Side-chain replacements in a minibinder against a DUF2262 protein

A histidine on a loop, with two tyrosines and an arginine nearby, marks one end of this site on a DUF2262 domain-containing protein from Campylobacterales. Much of the remaining site is acidic. The starting 84-residue minibinder laid its arginine-rich first helix along the acidic stretch and its third helix beside the histidine. All structures and binding changes here came from computer predictions, and none was measured.

Target sequence: MSKIVKDKIFGEMEYKHSWIKRDSFIFLDKAYMVNVVAQAYRGDNILESQQFNYSNFRNYLEEHKEFIKKKLAEYCKVALNIDIALSECMEPKTIIFERDGSWGILFDSDYDIENGVALFFVNDEMKVDRQDIFL

Starting binder sequence: VKERRERRRQARDYRLQIRRMLGELRLIIQDMGRYDRLEARYNAIFAGAGADGENGLTPEQEAAAESLIRDIDEAIEDAAEALR

Structure prediction before any mutation:
Amino acid sequence: MSKIVKDKIFGEMEYKHSWIKRDSFIFLDKAYMVNVVAQAYRGDNILESQQFNYSNFRNYLEEHKEFIKKKLAEYCKVALNIDIALSECMEPKTIIFERDGSWGILFDSDYDIENGVALFFVNDEMKVDRQDIFL
Amino acid sequence: VKERRERRRQARDYRLQIRRMLGELRLIIQDMGRYDRLEARYNAIFAGAGADGENGLTPEQEAAAESLIRDIDEAIEDAAEALR
Repeated sequence: MSKIVKDKIFGEMEYKHSWIKRDSFIFLDKAYMVNVVAQAYRGDNILESQQFNYSNFRNYLEEHKEFIKKKLAEYCKVALNIDIALSECMEPKTIIFERDGSWGILFDSDYDIENGVALFFVNDEMKVDRQDIFL
Repeated sequence: VKERRERRRQARDYRLQIRRMLGELRLIIQDMGRYDRLEARYNAIFAGAGADGENGLTPEQEAAAESLIRDIDEAIEDAAEALR
């Protein structure tokens, strides 16, 4: 039996293996449908740290947009050995908010199908790496 | 081609989801024998040739991955209850 919660910050979420919903996300001026995840054990509530990050993440991304583009482009060039438009390199699929206050965006990339890409924020540091480094 | 890439992404998603669920389970489970058996099933699905995503998962591997997800979810629930 799936559980539903109506969180005051995230809105309506369904619990499967974490709290999850589908939502629209603007990335580099293009809209995508993504999974929004608040990581939790079964029975646990969404934490205030997760709520704080969710409330602010869109503004944070816009505020740091040029630096984010730079970091993503550097990853594509150095790690993936490509120099193409970011919209051709990667597609956002999931935005995840961890219990420890970290959060990030998981991307698919045709240039590294097995590892994907993650843009994530840990201890006020922005990092770009394979998804398994964040997860 | 395009279909093959999607199957490869699906295999990655199963692998990372199960790995994450095992990590969560390890933090709270007391029965390490149960944990070890679940981890062995994970390794059996993803350690084989082709399992790393060149062709994605076979239907048998996909069914095993789905069954494993359900069994790990049950183990997490059991372990959380035992802590009460």

Each round made replacements in the incumbent, meaning the best binder up to that point, and was judged against it.

Round 1 combined R to K at position 12 with M to I at position 21, and the predicted association deteriorated sharply. The binder's R12 had formed a salt bridge with target D108, hydrogen-bonded to the backbone of I113 and rested against E114 and N115. Its M21 had touched target H17. The variant could not be placed reliably, so neither replacement could be blamed alone.

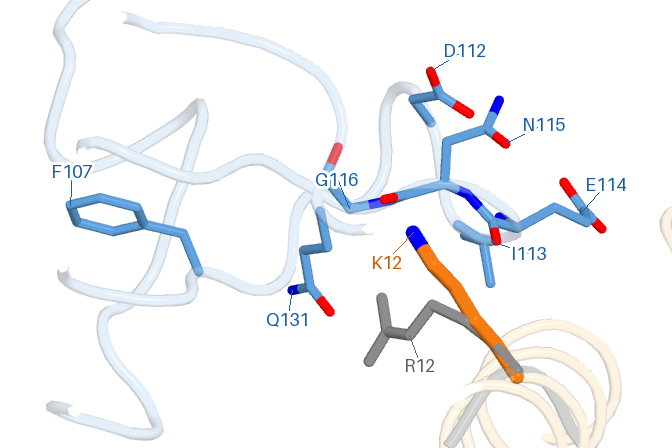
R to K at position 12, overlaid on the earlier pose, with the old side chain gray, the new one orange and target residues including I113, E114 and N115 blue. Only one of the repeated predictions is pictured each time, with dashes for its possible hydrogen bonds; the description keeps to bonds found in a majority of the models.

Round 2 assessed R to N at position 12, and modelled binding was far weaker than the incumbent's. No dependable pose emerged. Asparagine can donate hydrogen bonds, but it is short and neutral, so it probably could not bridge target D108 and the I113 backbone as arginine had.

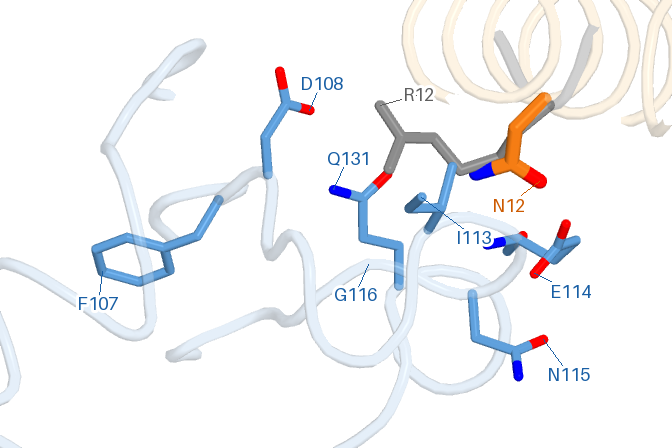
R to N at position 12, overlaid on the earlier pose, near target D108, I113 and E114.

Round 3 paired R to L at position 5 with I to T at position 69, and the prediction was strongly affinity-reducing. Binder R5 had lain against target D110 and I113, and binder I69 against target H17. The pair may have loosened both ends of the interface, though the variant's placement was too uncertain to tell.

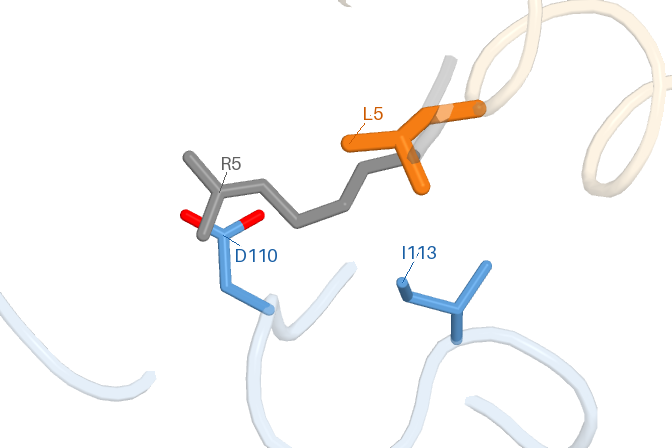
R to L at position 5, beside target D110 and I113.

Round 4's mutant was R to I at position 8; predicted binding was preserved. The salt bridge to target E114 disappeared, while isoleucine still lay against I113 and E114. That suggested the charge pair was dispensable here. With no gain, the starting design stayed the incumbent.

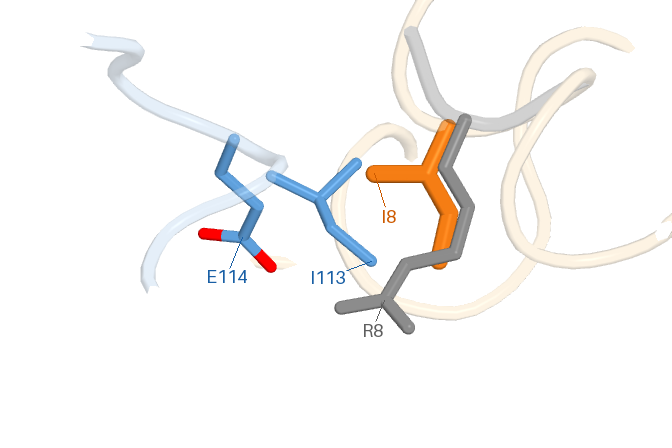
R to I at position 8, beside target I113 and E114.

In round 5's variant, R to K at position 20, computed recognition of the target was better. Lysine kept the salt bridge to target E98, as expected of another long, positive side chain, and elsewhere binder D73 lost its hydrogen bond to target H17. These contacts did not explain the gain. The K20 variant became the incumbent.

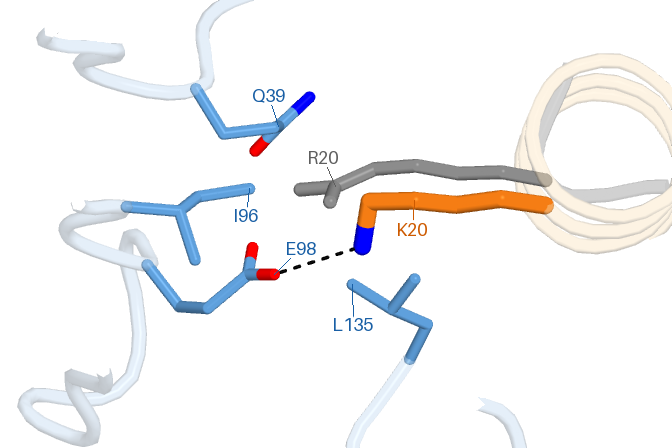
R to K at position 20, near target Q39 and E98.

Round 6 tried R to Q at position 9 with E to D at position 77, which by the model's account likely diminished binding greatly. Binder R9 had formed salt bridges with target D108 and D110, and binder E77 with target R42. Neutralizing one side chain and shortening the other could have disrupted those pairings, but there was no trustworthy pose to check.

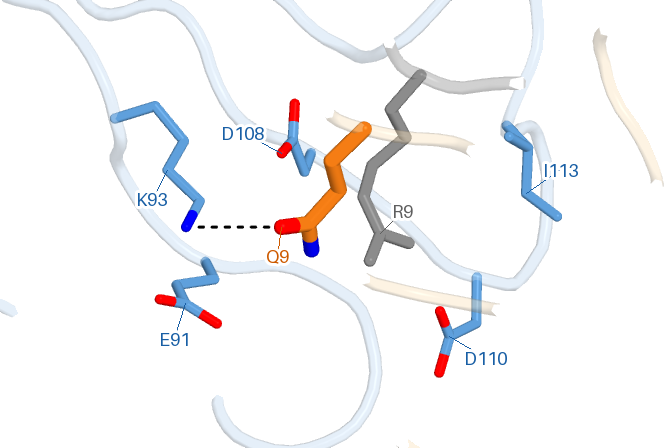
R to Q at position 9, near target D108, D110 and I113.

With D to E at position 73 in round 7, the modelled association seemed to hold. The longer acid exchanged a salt bridge to target R42 for a hydrogen bond to H17, while binder E24 came close to the like-charged target E98. Gains and losses may have cancelled, and the replacement was not kept.

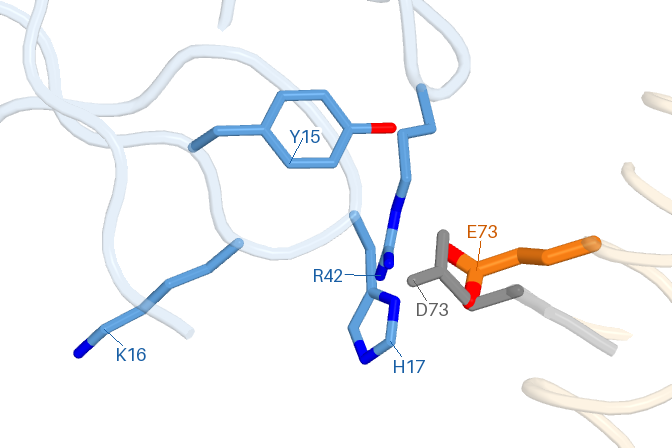
D to E at position 73, near target Y15, H17 and R42.

Round 8 assessed R to Q at position 12 with D to N at position 13, and predicted binding was far weaker. The complex could not be modelled with confidence. Binder D13 had made no consistent target contact, so the likelier cause was losing R12's hold on target D108 and the neighbouring loop.

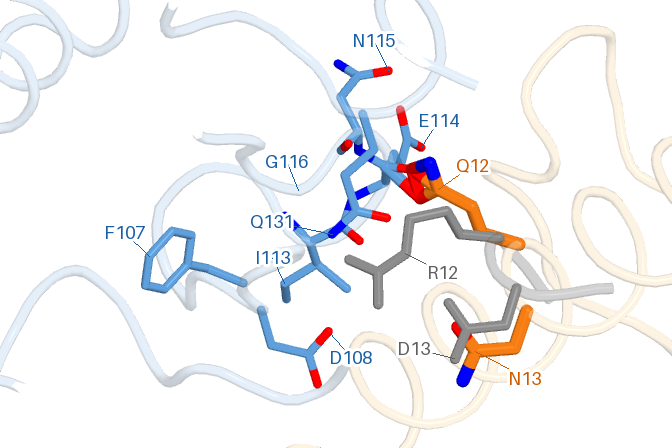
R to Q at position 12 and D to N at position 13, near target D108, I113 and N115.

Round 9 paired R to I at position 9 with E to D at position 24, and the prediction was affinity-enhancing. Binder I9 stayed against target D108 but gave up the salt bridges to D108 and D110. Binder D24 met target Y41, whereas E24 had hydrogen-bonded to Q39. The binder's R5 and E77 also lost close packing with target I113 and R42, respectively. The contacts offered no clear reason for a gain, although a shorter acid might stay farther from target E98. Both replacements were carried forward.

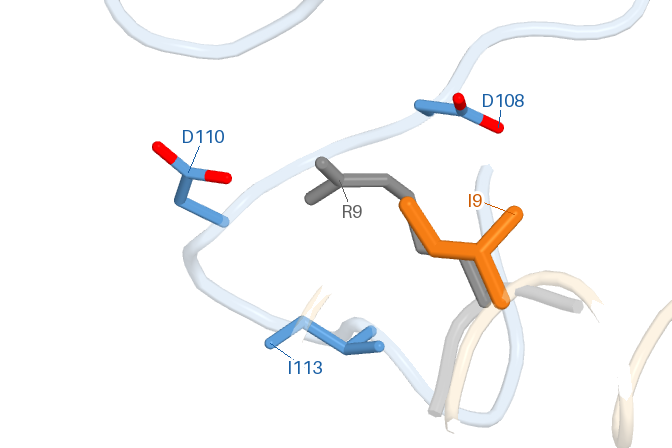
R to I at position 9, near target D108, D110 and I113.

Round 10's mutant carried R to I at position 12 and L to F at position 16; computed binding was greatly diminished. Binder I12 only grazed target I113. Binder L16 had nestled against target Q131, D132 and L135, whereas F16 met I96, L106 and L135. The pose shifted, and the binder's R5, R8 and I9 lost contacts with target acids. Losing the arginine, adding a bulky ring, or both may have displaced the helix.

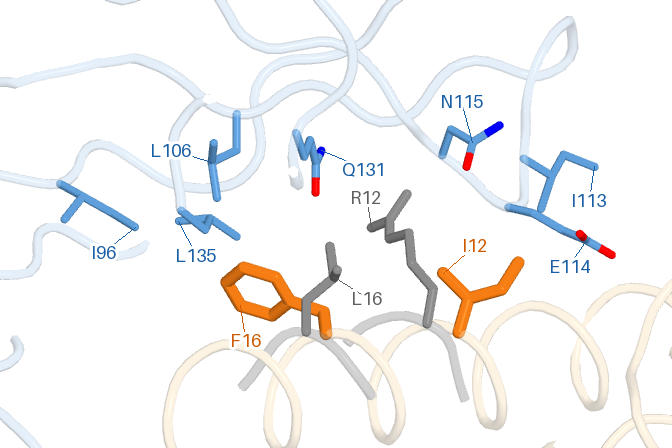
R to I at position 12 and L to F at position 16, near target I96, L106, I113 and L135.

In round 11's variant, I to Q at position 18 with D to E at position 24, predicted recognition was intact. Neither residue at 18 engaged the target consistently. Binder E24 left target Y41 for a hydrogen bond to Q39, perhaps offset by repulsion from nearby E98. Binder D73 gained contact with target H17, and binder E77 lost its salt bridge to R42. The incumbent stayed.

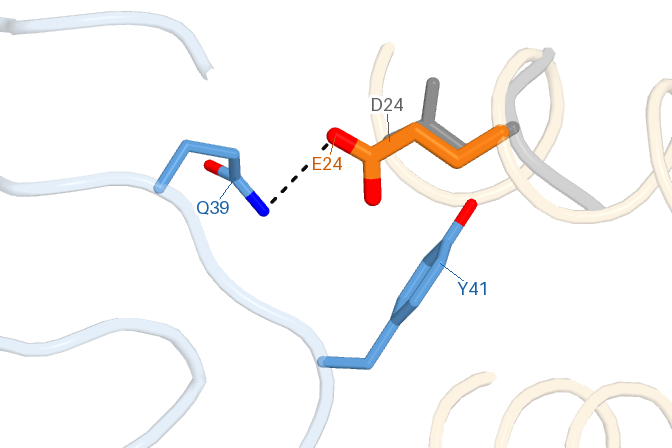
D to E at position 24, beside target Q39 and Y41.

Round 12 tried K to R at position 20, which by the model's account likely had no effect on binding. Arginine kept the salt bridge to target E98 and touched Q39, while binder D24 gained a hydrogen bond to target Y41. Lysine was retained, but its earlier advantage apparently depended on the surrounding sequence.

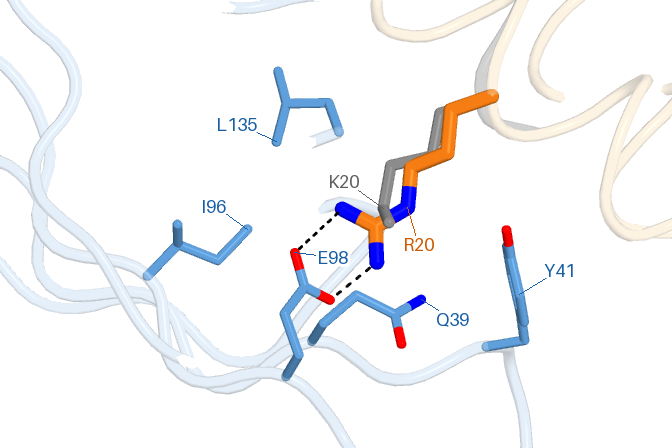
K to R at position 20, near target Q39, Y41 and E98.

With I to Y at position 9 and D to L at position 24 in round 13, the predicted association deteriorated badly. Binder I9 had rested on target D108 and binder D24 on target Y41, and the variant had no reliable placement. Tyrosine may have been too bulky, or leucine poorly suited to partly polar surroundings.

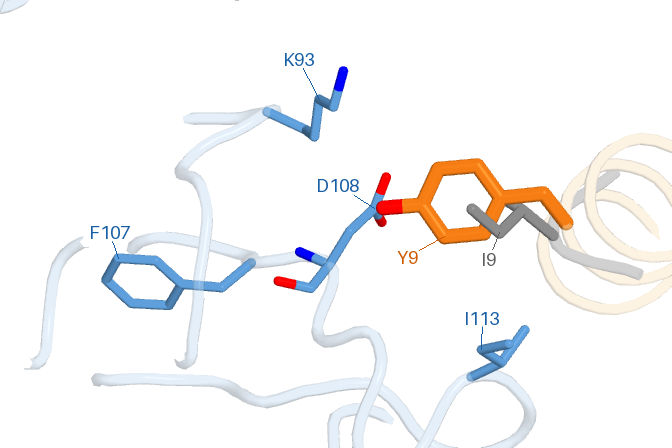
I to Y at position 9, overlaid on the earlier pose, near target K93, F107 and D108.

Round 14 assessed R to L at both positions 8 and 12, and modelled binding was weaker than the incumbent's. Binder L8 still touched target I113, and binder L12 still touched E114 and N115, but both salt bridges and the backbone hydrogen bond were gone. The binder's I9 and I69 lost contacts too, and new ones from its R15, M21 and D24 did not make up the difference. Leucine seemed to mimic only the hydrocarbon stem of arginine.

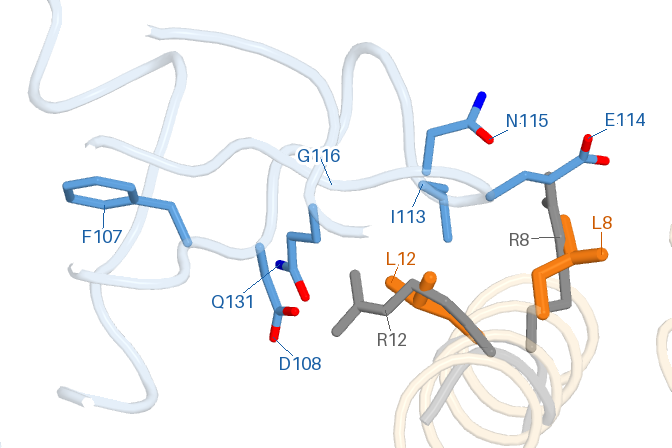
R to L at positions 8 and 12, near target D108, I113, E114 and N115.

Round 15 paired R to L at position 19 with D to E at position 24, and the prediction was affinity-reducing. Binder R19 had hydrogen-bonded to the backbone of target D132, whereas L19 found no lasting partner. Binder E24 remained against target Y41. Since glutamate had been tolerated in round 11, the lost arginine was the likelier cause, though it was not tested alone.

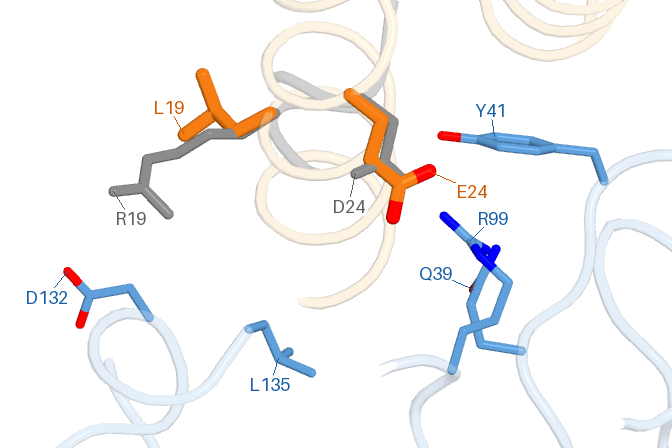
R to L at position 19 and D to E at position 24, near target Q39, Y41 and D132.

Round 16's mutant carried S to Q at position 67 and D to E at position 73; computed binding was enhanced. Position 67 had no consistent target contact before or after. Binder E73 gave up the salt bridge to target R42, lay against H17 and hydrogen-bonded to both Y15 and H17. Target Y41 gained contact with binder M21 and a hydrogen bond from binder D24. Glutamate's extra reach plausibly helped, but it had been neutral in round 7, so Q67 or the intervening replacements may have mattered. The pair joined the incumbent.

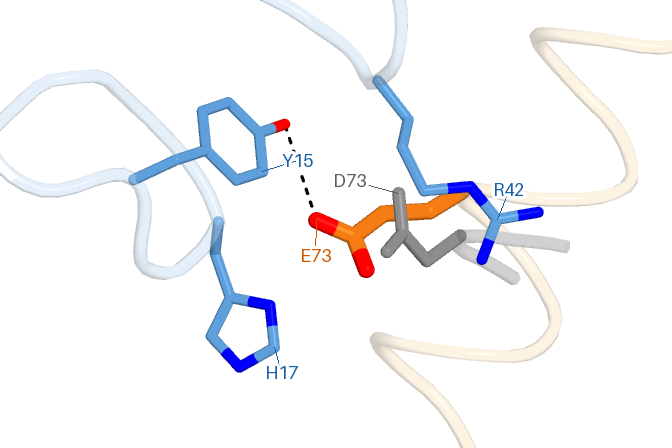
D to E at position 73, with target Y15, H17 and R42.

In round 17's variant, V to S at position 1 with R to D at position 70, predicted recognition was better. Position 1 made no regular target contact either way. Binder R70 had only brushed target H17, whereas D70 hydrogen-bonded to it, as a carboxylate can with a histidine NH. Binder E73 eased off H17 while keeping that hydrogen bond, settled against target Y15 and Y41, and bonded to the R42 backbone. This network was a plausible source of the gain, although D70 was not tested alone. Both replacements were kept.

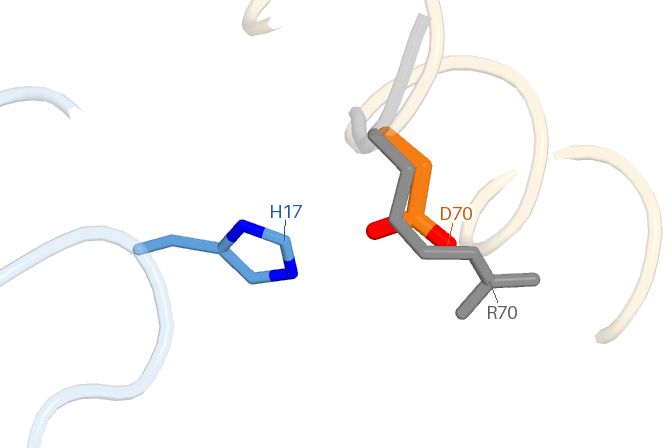
R to D at position 70, beside target H17.

Round 18 tried R to K at position 8, which the model suggested left binding unchanged. Lysine stayed against target I113 without the E114 salt bridge, and binder R19 regained a hydrogen bond to the target's D132 backbone. As in round 4, the bridge looked optional. The incumbent kept R8.

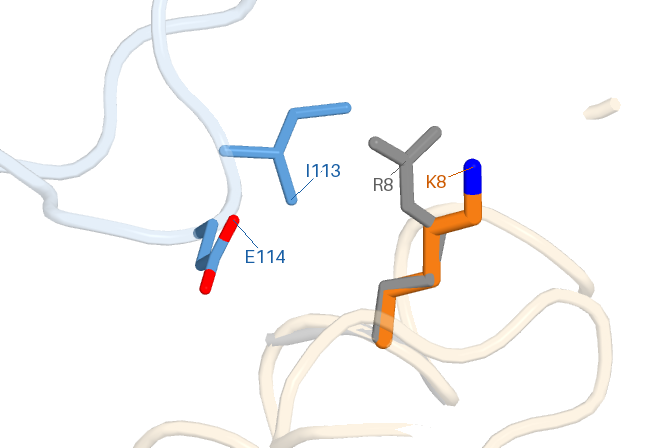
R to K at position 8, beside target I113 and E114.

With E to N at position 66 in round 19, the predicted association seemed to hold. Neither side chain made a persistent target contact, which probably explained why removing the charge mattered little. The replacement was not kept.

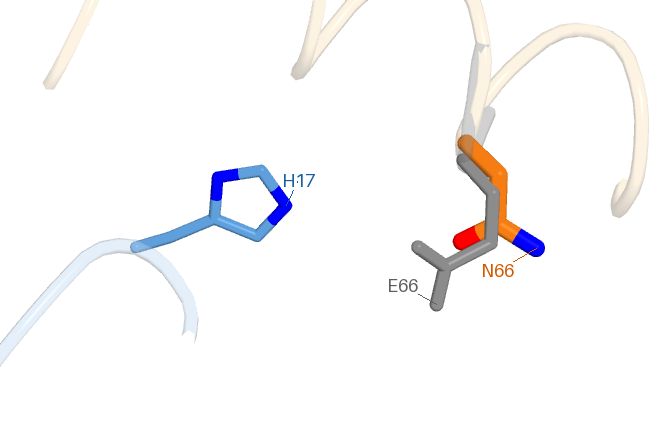
E to N at position 66, with target H17.

The best design overall came from round 17, with predicted binding far better than the start's. It carried the new residues S1, I9, K20, D24, Q67, D70 and E73, and its interface was modelled with confidence.

Final binder sequence: SKERRERRIQARDYRLQIRKMLGDLRLIIQDMGRYDRLEARYNAIFAGAGADGENGLTPEQEAAAEQLIDDIEEAIEDAAEALR

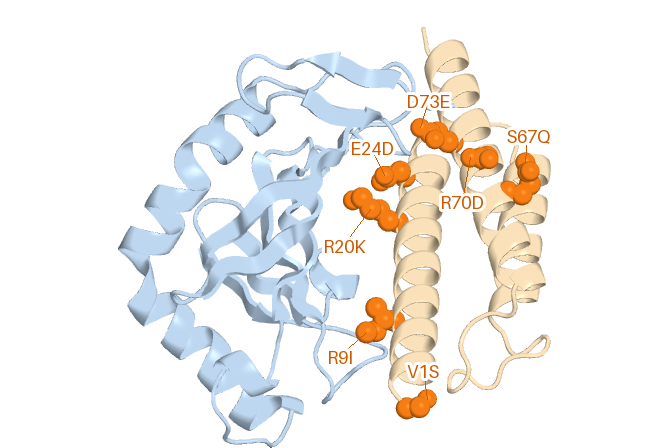
The whole final complex, with the target pale blue, the binder pale orange and side chains that differ from the start as orange spheres.

For a binder to this target, the predictions most clearly favored arginine at position 12, joining target D108 to the loop from I113 to N115. Every variant lacking it fared worse, including one with lysine, though only asparagine was tested alone. Position 20 was served by either lysine or arginine opposite target E98. Position 8 accepted arginine, lysine or isoleucine, all of which lay against target I113. Paired replacements more tentatively favored isoleucine at 9, leucine at 16, arginine at 19 and an acid at 24 near target Y41.

On the third helix, the predictions favored acids around the target's histidine and its neighbours: aspartate at 70 for H17, glutamate at 73 for Y15, H17 and the R42 backbone, and glutamate at 77 for the R42 side chain. They argued against replacing binder R5 and I69 together and, with the same caution about pairs, against aromatic rings at 9 or 16 and leucine at 19 or 24.